# Nanobody substitutions against a Paracoccus BLUF protein

The target is a sensor of blue light using FAD (BLUF) from Paracoccus.

Target sequence: MQLTRLVYASHHGGTSEEALRDIFDRSCSNNEKDGITGLLIAGEEDFLQLLEGGRTEVAECMMRIMKDDRHQRIRILLAGETGSRLFSEWSMRCMTTAQIRRKSRIATG

Starting nanobody, numbered sequentially along the chain: DVQLVESGGGLVQPGGSLRLSCAASESNLYLYNMAWYRQGPGEQRELVAVIFTNDFIAYADSVKGRFTISRDNAKNMVYLLMSNLRPEDTAVYYCNRRGSGPWGQGTQVTVSS

The predicted pose of the binder on its target:
Amino acid sequence: MQLTRLVYASHHGGTSEEALRDIFDRSCSNNEKDGITGLLIAGEEDFLQLLEGGRTEVAECMMRIMKDDRHQRIRILLAGETGSRLFSEWSMRCMTTAQIRRKSRIATG
Amino acid sequence: DVQLVESGGGLVQPGGSLRLSCAASESNLYLYNMAWYRQGPGEQRELVAVIFTNDFIAYADSVKGRFTISRDNAKNMVYLLMSNLRPEDTAVYYCNRRGSGPWGQGTQVTVSS
């Protein structure tokens, strides 16, 4: 089975925690329905997302992202075909860099 | 700021074909995602096709299989090849980088029997 793997970055300009949760919830819901797995990381002003799924479903996802004003300056970092998923256990994992930093400080402290 | 000029529109019968062209005023078009939009009479502008910087391509369901987006980075051009045209494809077609202004004049495509 041939899958598409796509990684992009975009700019959100400092979206509130409430807006981020809404984006996370919609992303997880839409991607689960479409069989897309991956990772969405929200930094202070930017998104980084990895999408794995069927070519059609990933393309439809990118059309939605292109229409969303909270995704500015979209940059494709990687796009290609793969035979297996990196994130087969997850529908879409969504995290903030603050969550990652907090866990890292505790582990090293 | 990049100025984009659309051309290639016209009057065509149902089932016909047209190729739209989008010329940029600057030579760095390859650095941007490029998209075609259209706006029919009394309708909102809608995204039709996009070609991303790494040449990943996506289409709206209404044109999938009939329209082909492409670009020529050496000529700084983006194209939309439209085939098997239908009356509902009648619209002013625009190219744009982000779906926000400023918009060019567009190019009119009219499909009538």

All structures and binding effects described here come from computation, not measurement.

## Step 1: Phe56→Tyr

With Phe56→Tyr, binding is expected to fall sharply relative to the starting design, which remains the reference. In CDR2, binder Phe56 rests against target Leu6 on a strand and Arg55, Val58, Ala59 and Met62 on a helix. The variant has no reliable pose, perhaps because this largely nonpolar pocket cannot accommodate an added hydroxyl.

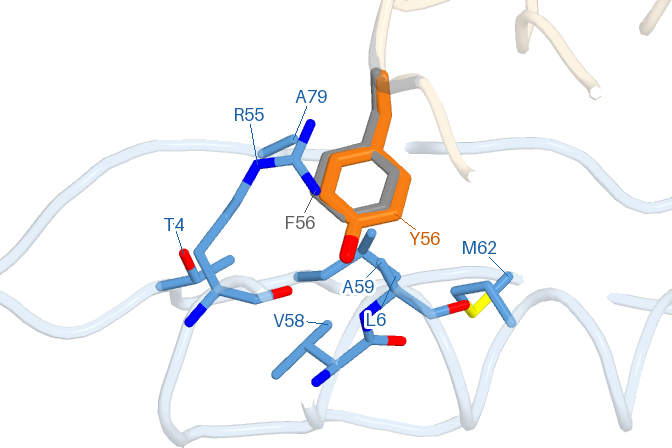
Phe56→Tyr overlaid on the reference pose near target Leu6, Arg55 and Met62, with the old side chain gray, the new one orange and target residues blue. Each close-up shows one of several predicted models, with close polar atoms joined by dashes; a bond that most other predictions lack is treated as absent in the text.

## Step 2: Asn33→Glu

The sequence containing Asn33→Glu is predicted to bind far more loosely and is set aside. Asn33, in CDR1, hydrogen-bonds to the backbone of target Ile74. Glutamate is longer and cannot donate a hydrogen bond, which may explain why no dependable pose emerges in this background.

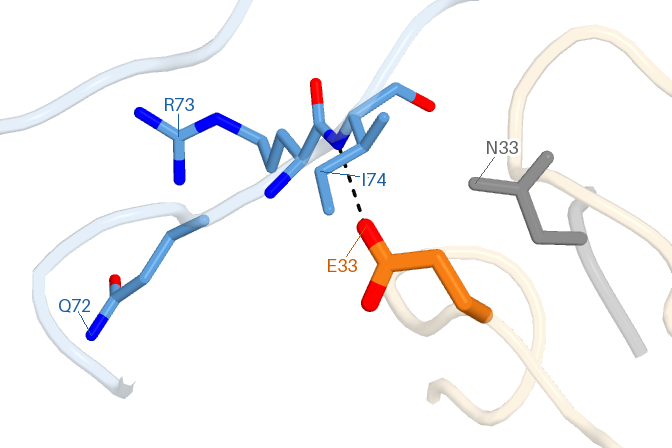
Asn33→Glu beside target Gln72, Arg73 and Ile74.

## Step 3: Thr53→Ala

For modelled binding, Thr53→Ala is strongly detrimental, so the reference stands. Thr53, in CDR2, only grazes target Ile76, yet the alanine variant finds no convincing placement. So light a contact does not explain the loss, though the missing hydroxyl may matter.

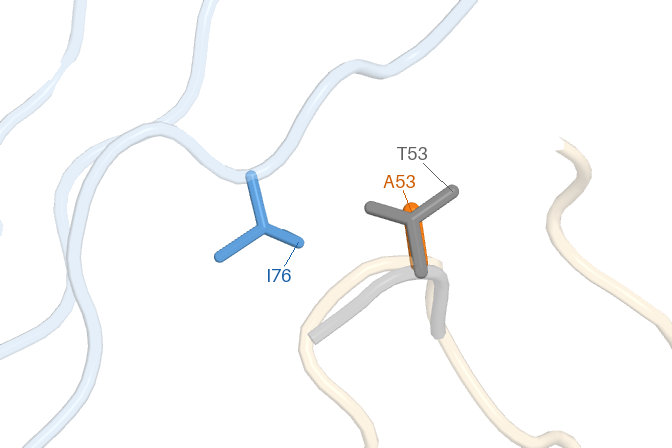
Thr53→Ala overlaid on the reference pose beside target Ile76.

## Step 4: Tyr59→Lys

The predicted effect of Tyr59→Lys on binding is about neutral, and the reference is unchanged. Both side chains merely brush target Met63, suggesting that this CDR2 position is peripheral enough to exchange a ring for a charge.

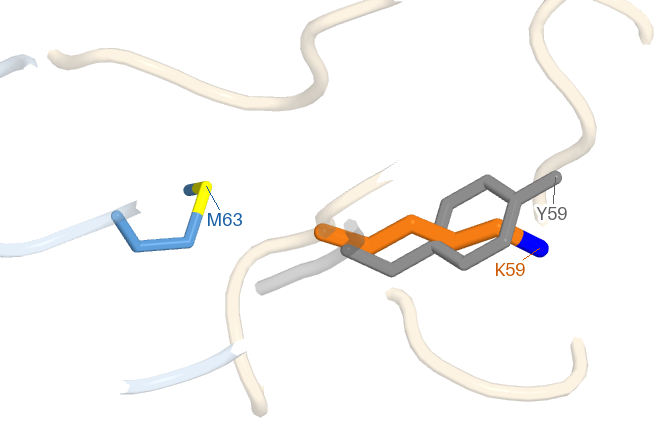
Tyr59→Lys near target Met63.

## Step 5: Phe52→Trp

Once Phe52→Trp is introduced, binding is expected to drop far below the reference, and the substitution is discarded. Phe52, in CDR2, sits against target Met62, Met66 and Ile76, a hydrophobic patch between helix and strand. The variant cannot be placed with confidence, plausibly because the indole is too large for that space.

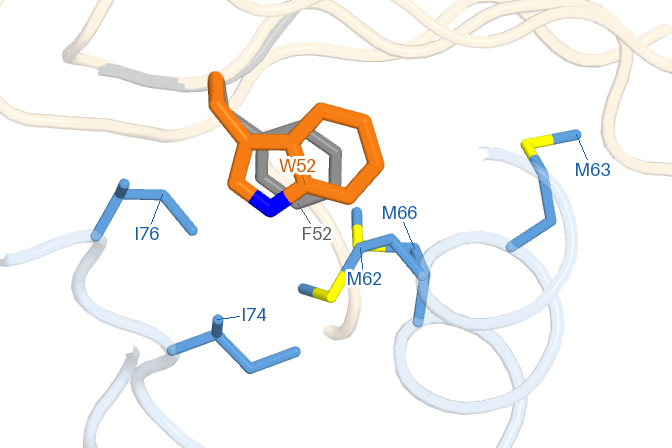
Phe52→Trp overlaid on the reference pose among target Met62, Met66 and Ile76.

## Step 6: Ala58→Ser

The Ala58→Ser sequence is predicted to bind much more weakly and is not kept. The methyl of binder Ala58, in CDR2, lies against Ala59 and Met63 of the target helix. Serine leaves the pose unresolved, suggesting that even a small polar addition suits this close, nonpolar contact poorly.

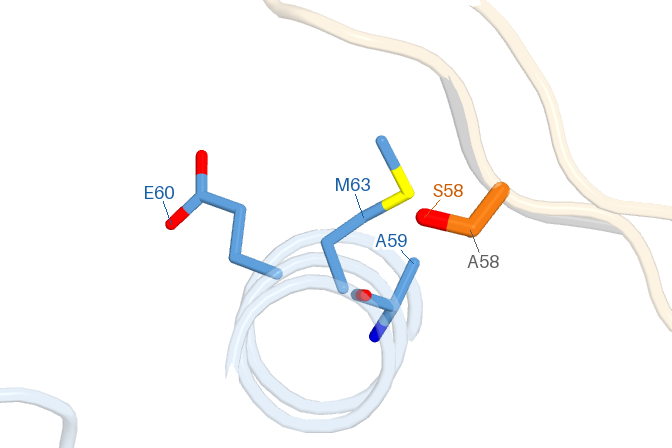
Ala58→Ser overlaid on the reference pose near target Ala59, Glu60 and Met63.

## Step 7: Ala58→Glu

As far as predicted binding goes, Ala58→Glu is also very damaging, and alanine stays. No reliable pose replaces the contact with target Ala59 and Met63. Repulsion from target Glu60 could contribute, but serine fares badly without a charge, so a need for a small nonpolar residue fits both results better.

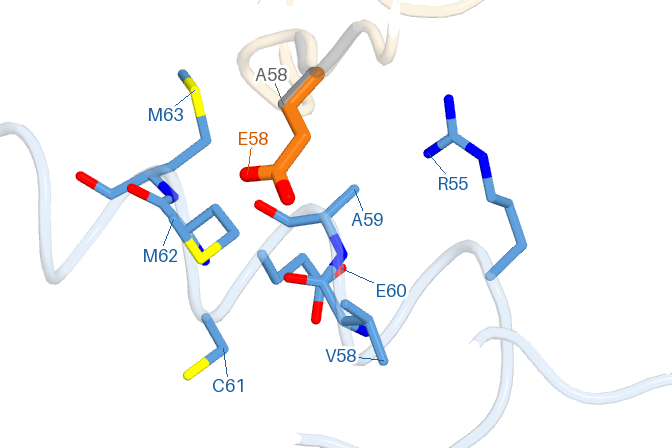
Ala58→Glu overlaid on the reference pose along the target helix from Arg55 to Met63.

## Step 8: Thr53→Arg

The computed verdict on Thr53→Arg is strongly unfavorable, leaving the reference in place. Threonine's light contact with target Ile76 gives way to an uncertain pose. A long cation may sit badly near target Arg75. Since alanine is also disfavored, the position may need a compact polar group.

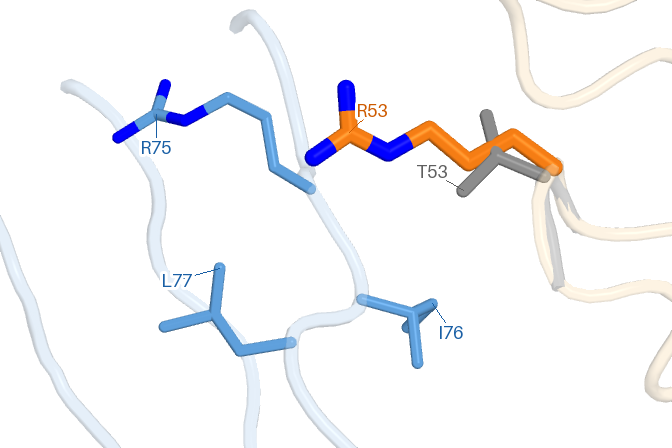
Thr53→Arg overlaid on the reference pose beside target Arg75, Ile76 and Leu77.

## Step 9: Asn33→Tyr, Tyr59→Phe and Arg97→Gln

With Asn33→Tyr, Tyr59→Phe and Arg97→Gln together, binding is expected to decrease greatly, and none is retained. In the reference, Asn33 bonds to the target Ile74 backbone, while Tyr59 and CDR3 Arg97 skim target Met63 and Met66, respectively. The variant has no trustworthy pose. Losing the hydrogen bond is a plausible cause, but the three effects cannot be separated.

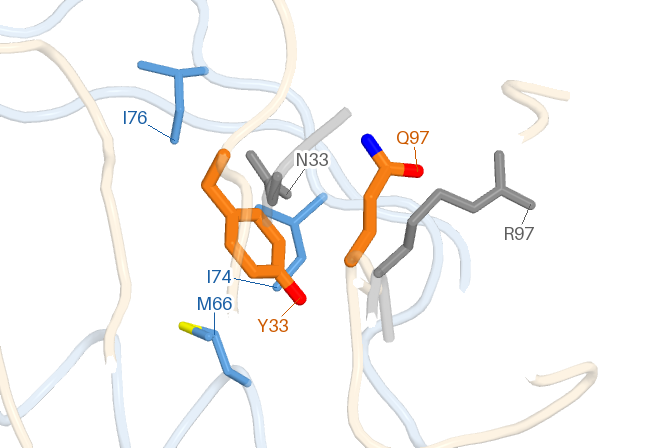
Asn33→Tyr and Arg97→Gln near target Met66, Ile74 and Ile76.

## Step 10: Val50→Ser

The sequence carrying Val50→Ser is modelled as a far looser binder and is dropped. Val50, in CDR2, presses against target Met66. Serine is smaller and polar, so it probably leaves the methionine poorly covered, and the model settles on no clear pose.

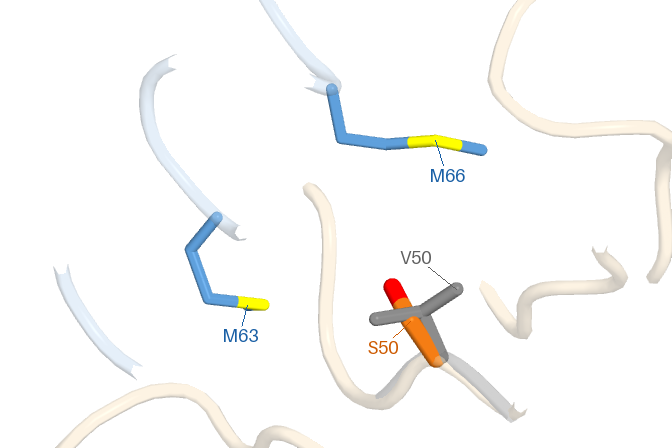
Val50→Ser overlaid on the reference pose near target Met63 and Met66.

## Step 11: Ile57→Phe, Ala58→Phe and Tyr59→Val

In combination, Ile57→Phe, Ala58→Phe and Tyr59→Val are highly detrimental to predicted binding, so the starting design remains the reference. This CDR2 stretch follows the target helix: the Ile57 backbone bonds to target Arg55, Ala58 meets target Ala59 and Met63, and Tyr59 brushes that methionine. No credible pose survives. Crowding at binder position 58 would fit the earlier steps, although it is not isolated here.

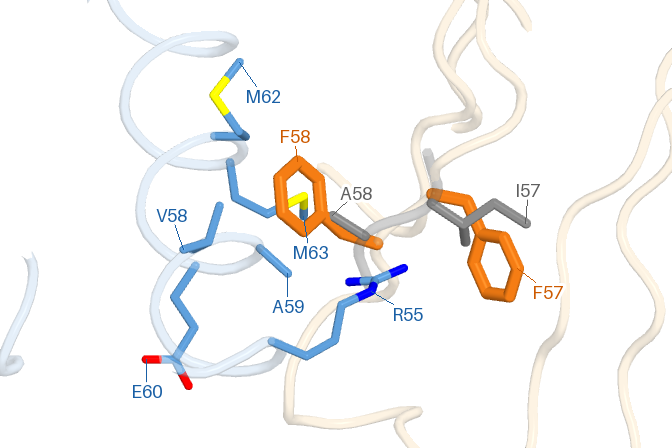
Ile57→Phe and Ala58→Phe overlaid on the reference pose near target Arg55, Ala59 and Met63.

## Step 12: Tyr59→Lys, Arg98→Lys and Ser100→Ala

The predicted effect of Tyr59→Lys, Arg98→Lys and Ser100→Ala is favorable, and all three enter the new reference. In CDR3, Arg98 only grazes target Met66, Gln72 and Arg73. Lys98 instead hydrogen-bonds to the backbones of target Met66, Asp68 and His71 and lies against Met66 and Gln72. Its compact ammonium group seems suited to the carbonyls where the helix turns into a loop.

Lys59 still just brushes target Met63 and is about neutral alone, while binder position 100 has no lasting contact before or after. Lys98 is therefore the likeliest contributor, though it is not tested by itself.

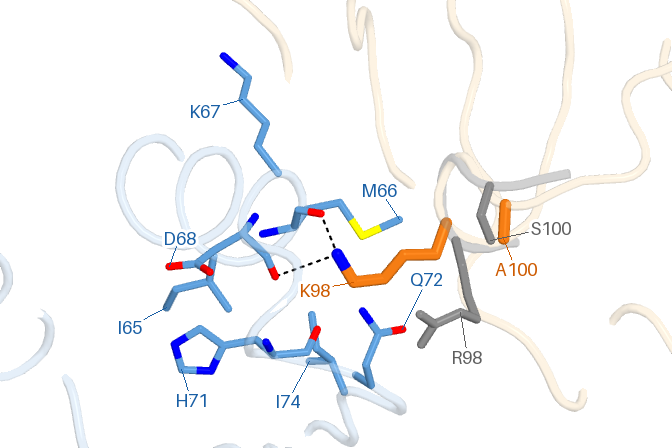
Arg98→Lys and Ser100→Ala, shown with target Met66, Asp68, His71 and Gln72.

## Step 13: Asn33→Glu

When Asn33→Glu is made in this background, binding is expected to increase, and the variant becomes the reference. The hydrogen bond to the target Ile74 backbone is replaced by packing against target Met66. The same substitution is strongly disfavored in step 2, so its value depends on the changes from step 12. Perhaps Lys98 now anchors this region and makes the asparagine's bond dispensable.

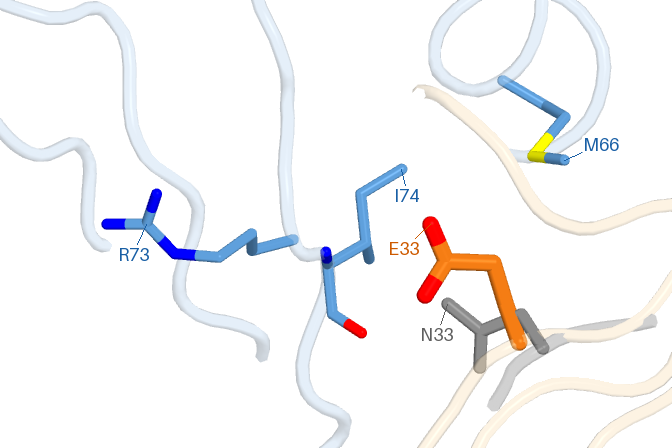
Asn33→Glu near target Met66, Arg73 and Ile74.

## Step 14: Thr53→Asn

The sequence containing Thr53→Asn is predicted to bind more tightly and takes over as the reference. By this point, Thr53 hydrogen-bonds to the backbone of target Ile76. Asparagine keeps that bond and adds packing against target Arg75 and Ile76. A compact polar side chain appears to suit this strand, consistent with the earlier alanine and arginine results.

Elsewhere, binder Phe56 gains contact with target Ile76. Binder Lys98 picks up target Ile74 but loses backbone bonds to target Ile65 and His71.

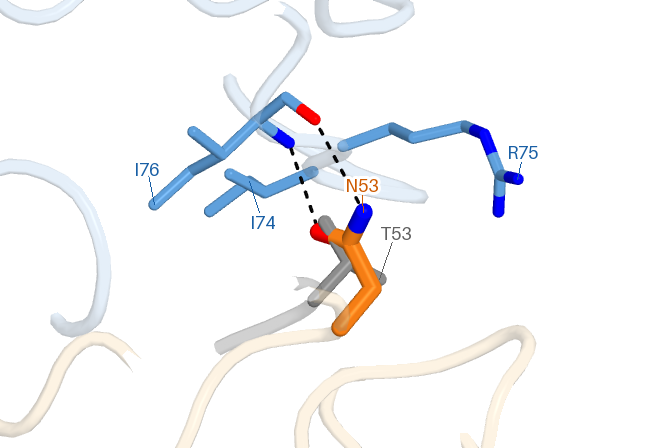
Thr53→Asn beside target Ile74, Arg75 and Ile76.

## Step 15: Lys98→Trp

For computed binding, Lys98→Trp is severely detrimental, and lysine stays. Lys98 bonds to the backbones of target Met66 and Asp68 and nestles against Met66, His71, Gln72 and Ile74. With tryptophan, the binder adopts a different pose, in which Trp98 meets target Ile41, Asp46, Phe47 and Leu48. The bulky ring probably cannot reproduce the lysine's anchoring, and the new hydrophobic contacts do not compensate.

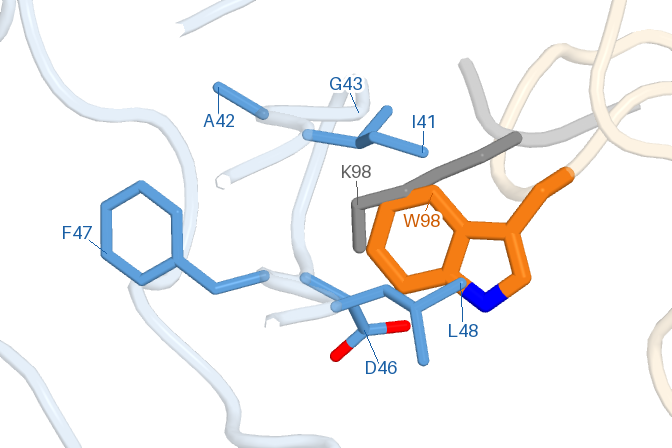
Lys98→Trp with the earlier binder overlaid on the variant's pose, near target Ile41, Asp46, Phe47 and Leu48.

## Step 16: Asn28→Asp

The modelled verdict on Asn28→Asp is roughly neutral, so the reference holds. Neither side chain at this CDR1 position keeps contact with the target. Binder Tyr32 gains packing on target Arg75 and binder Lys98 loses its contact with target Ile74, with no clear net effect.

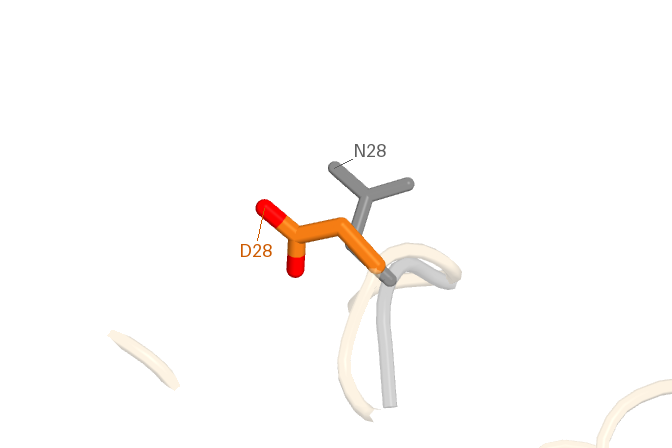
Asn28→Asp, with no target residue close enough to be drawn.

## Step 17: Asn28→Asp, Tyr30→Ser and Gly101→Glu

With Asn28→Asp, Tyr30→Ser and Gly101→Glu, binding is expected to stay about level with the reference, and the set is not adopted. None of these CDR1 and CDR3 positions engages the target consistently before or after, which probably explains why the added charges and lost ring matter little.

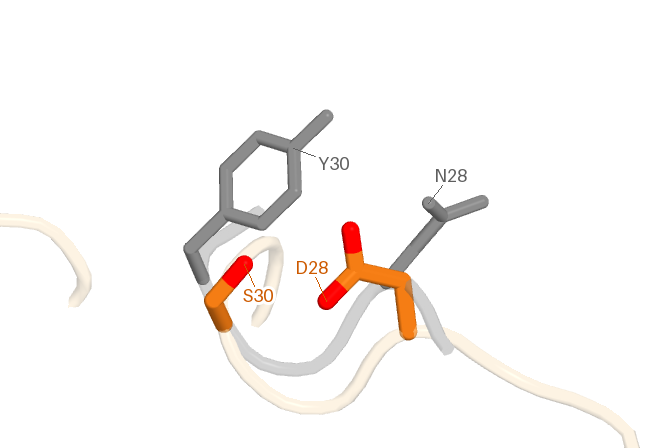
Asn28→Asp and Tyr30→Ser, with no target residue within drawing range.

## The resulting design

The best design is the reference from step 14, carrying Asn33→Glu, Thr53→Asn, Tyr59→Lys, Arg98→Lys and Ser100→Ala. It is predicted to bind far better than the start, and its modelled interface is moderately confident.

Final sequence: DVQLVESGGGLVQPGGSLRLSCAASESNLYLYEMAWYRQGPGEQRELVAVIFNNDFIAKADSVKGRFTISRDNAKNMVYLLMSNLRPEDTAVYYCNRKGAGPWGQGTQVTVSS

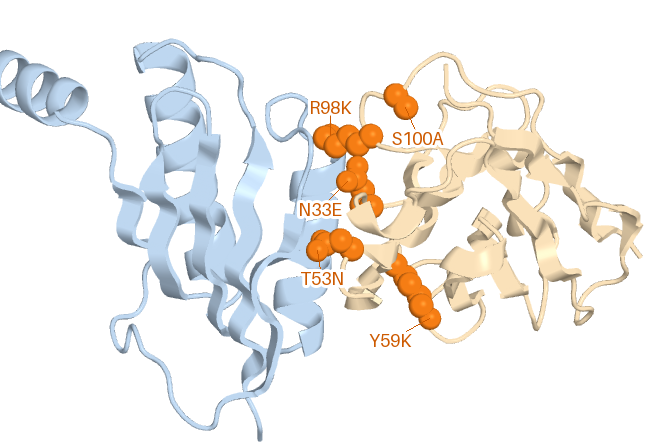
The whole final complex, with the target pale blue, the binder pale orange and the side chains that differ from the start as orange spheres.

## What this target wants from a binder

The predictions favor close nonpolar packing over target Ala59, Met62, Met63 and Met66 and the neighboring Leu6 and Ile76. The binder supplies it through phenylalanines at 52 and 56, valine at 50 and alanine at 58, supported by framework Leu47. Enlarging these residues or making them more polar is disfavored wherever tried.

Around that core, the predictions favor side chains that reach the target's backbone: lysine at binder position 98 for Met66 and Asp68, and asparagine at 53 for Ile76. Tryptophan at 98 and alanine or arginine at 53 are best avoided. Glutamate at binder position 33 is favored only in the background containing Lys59, Lys98 and Ala100.

The binder's Ile57 backbone bond to target Arg55 and its Lys64 salt bridge to target Glu60 appear in both the starting and final models. Binder Asp61 also lies near Glu60, a possible repulsion that remains untested. Binder position 59 tolerates lysine, and the substitutions at 28, 30 and 101 offer no clear predicted gain.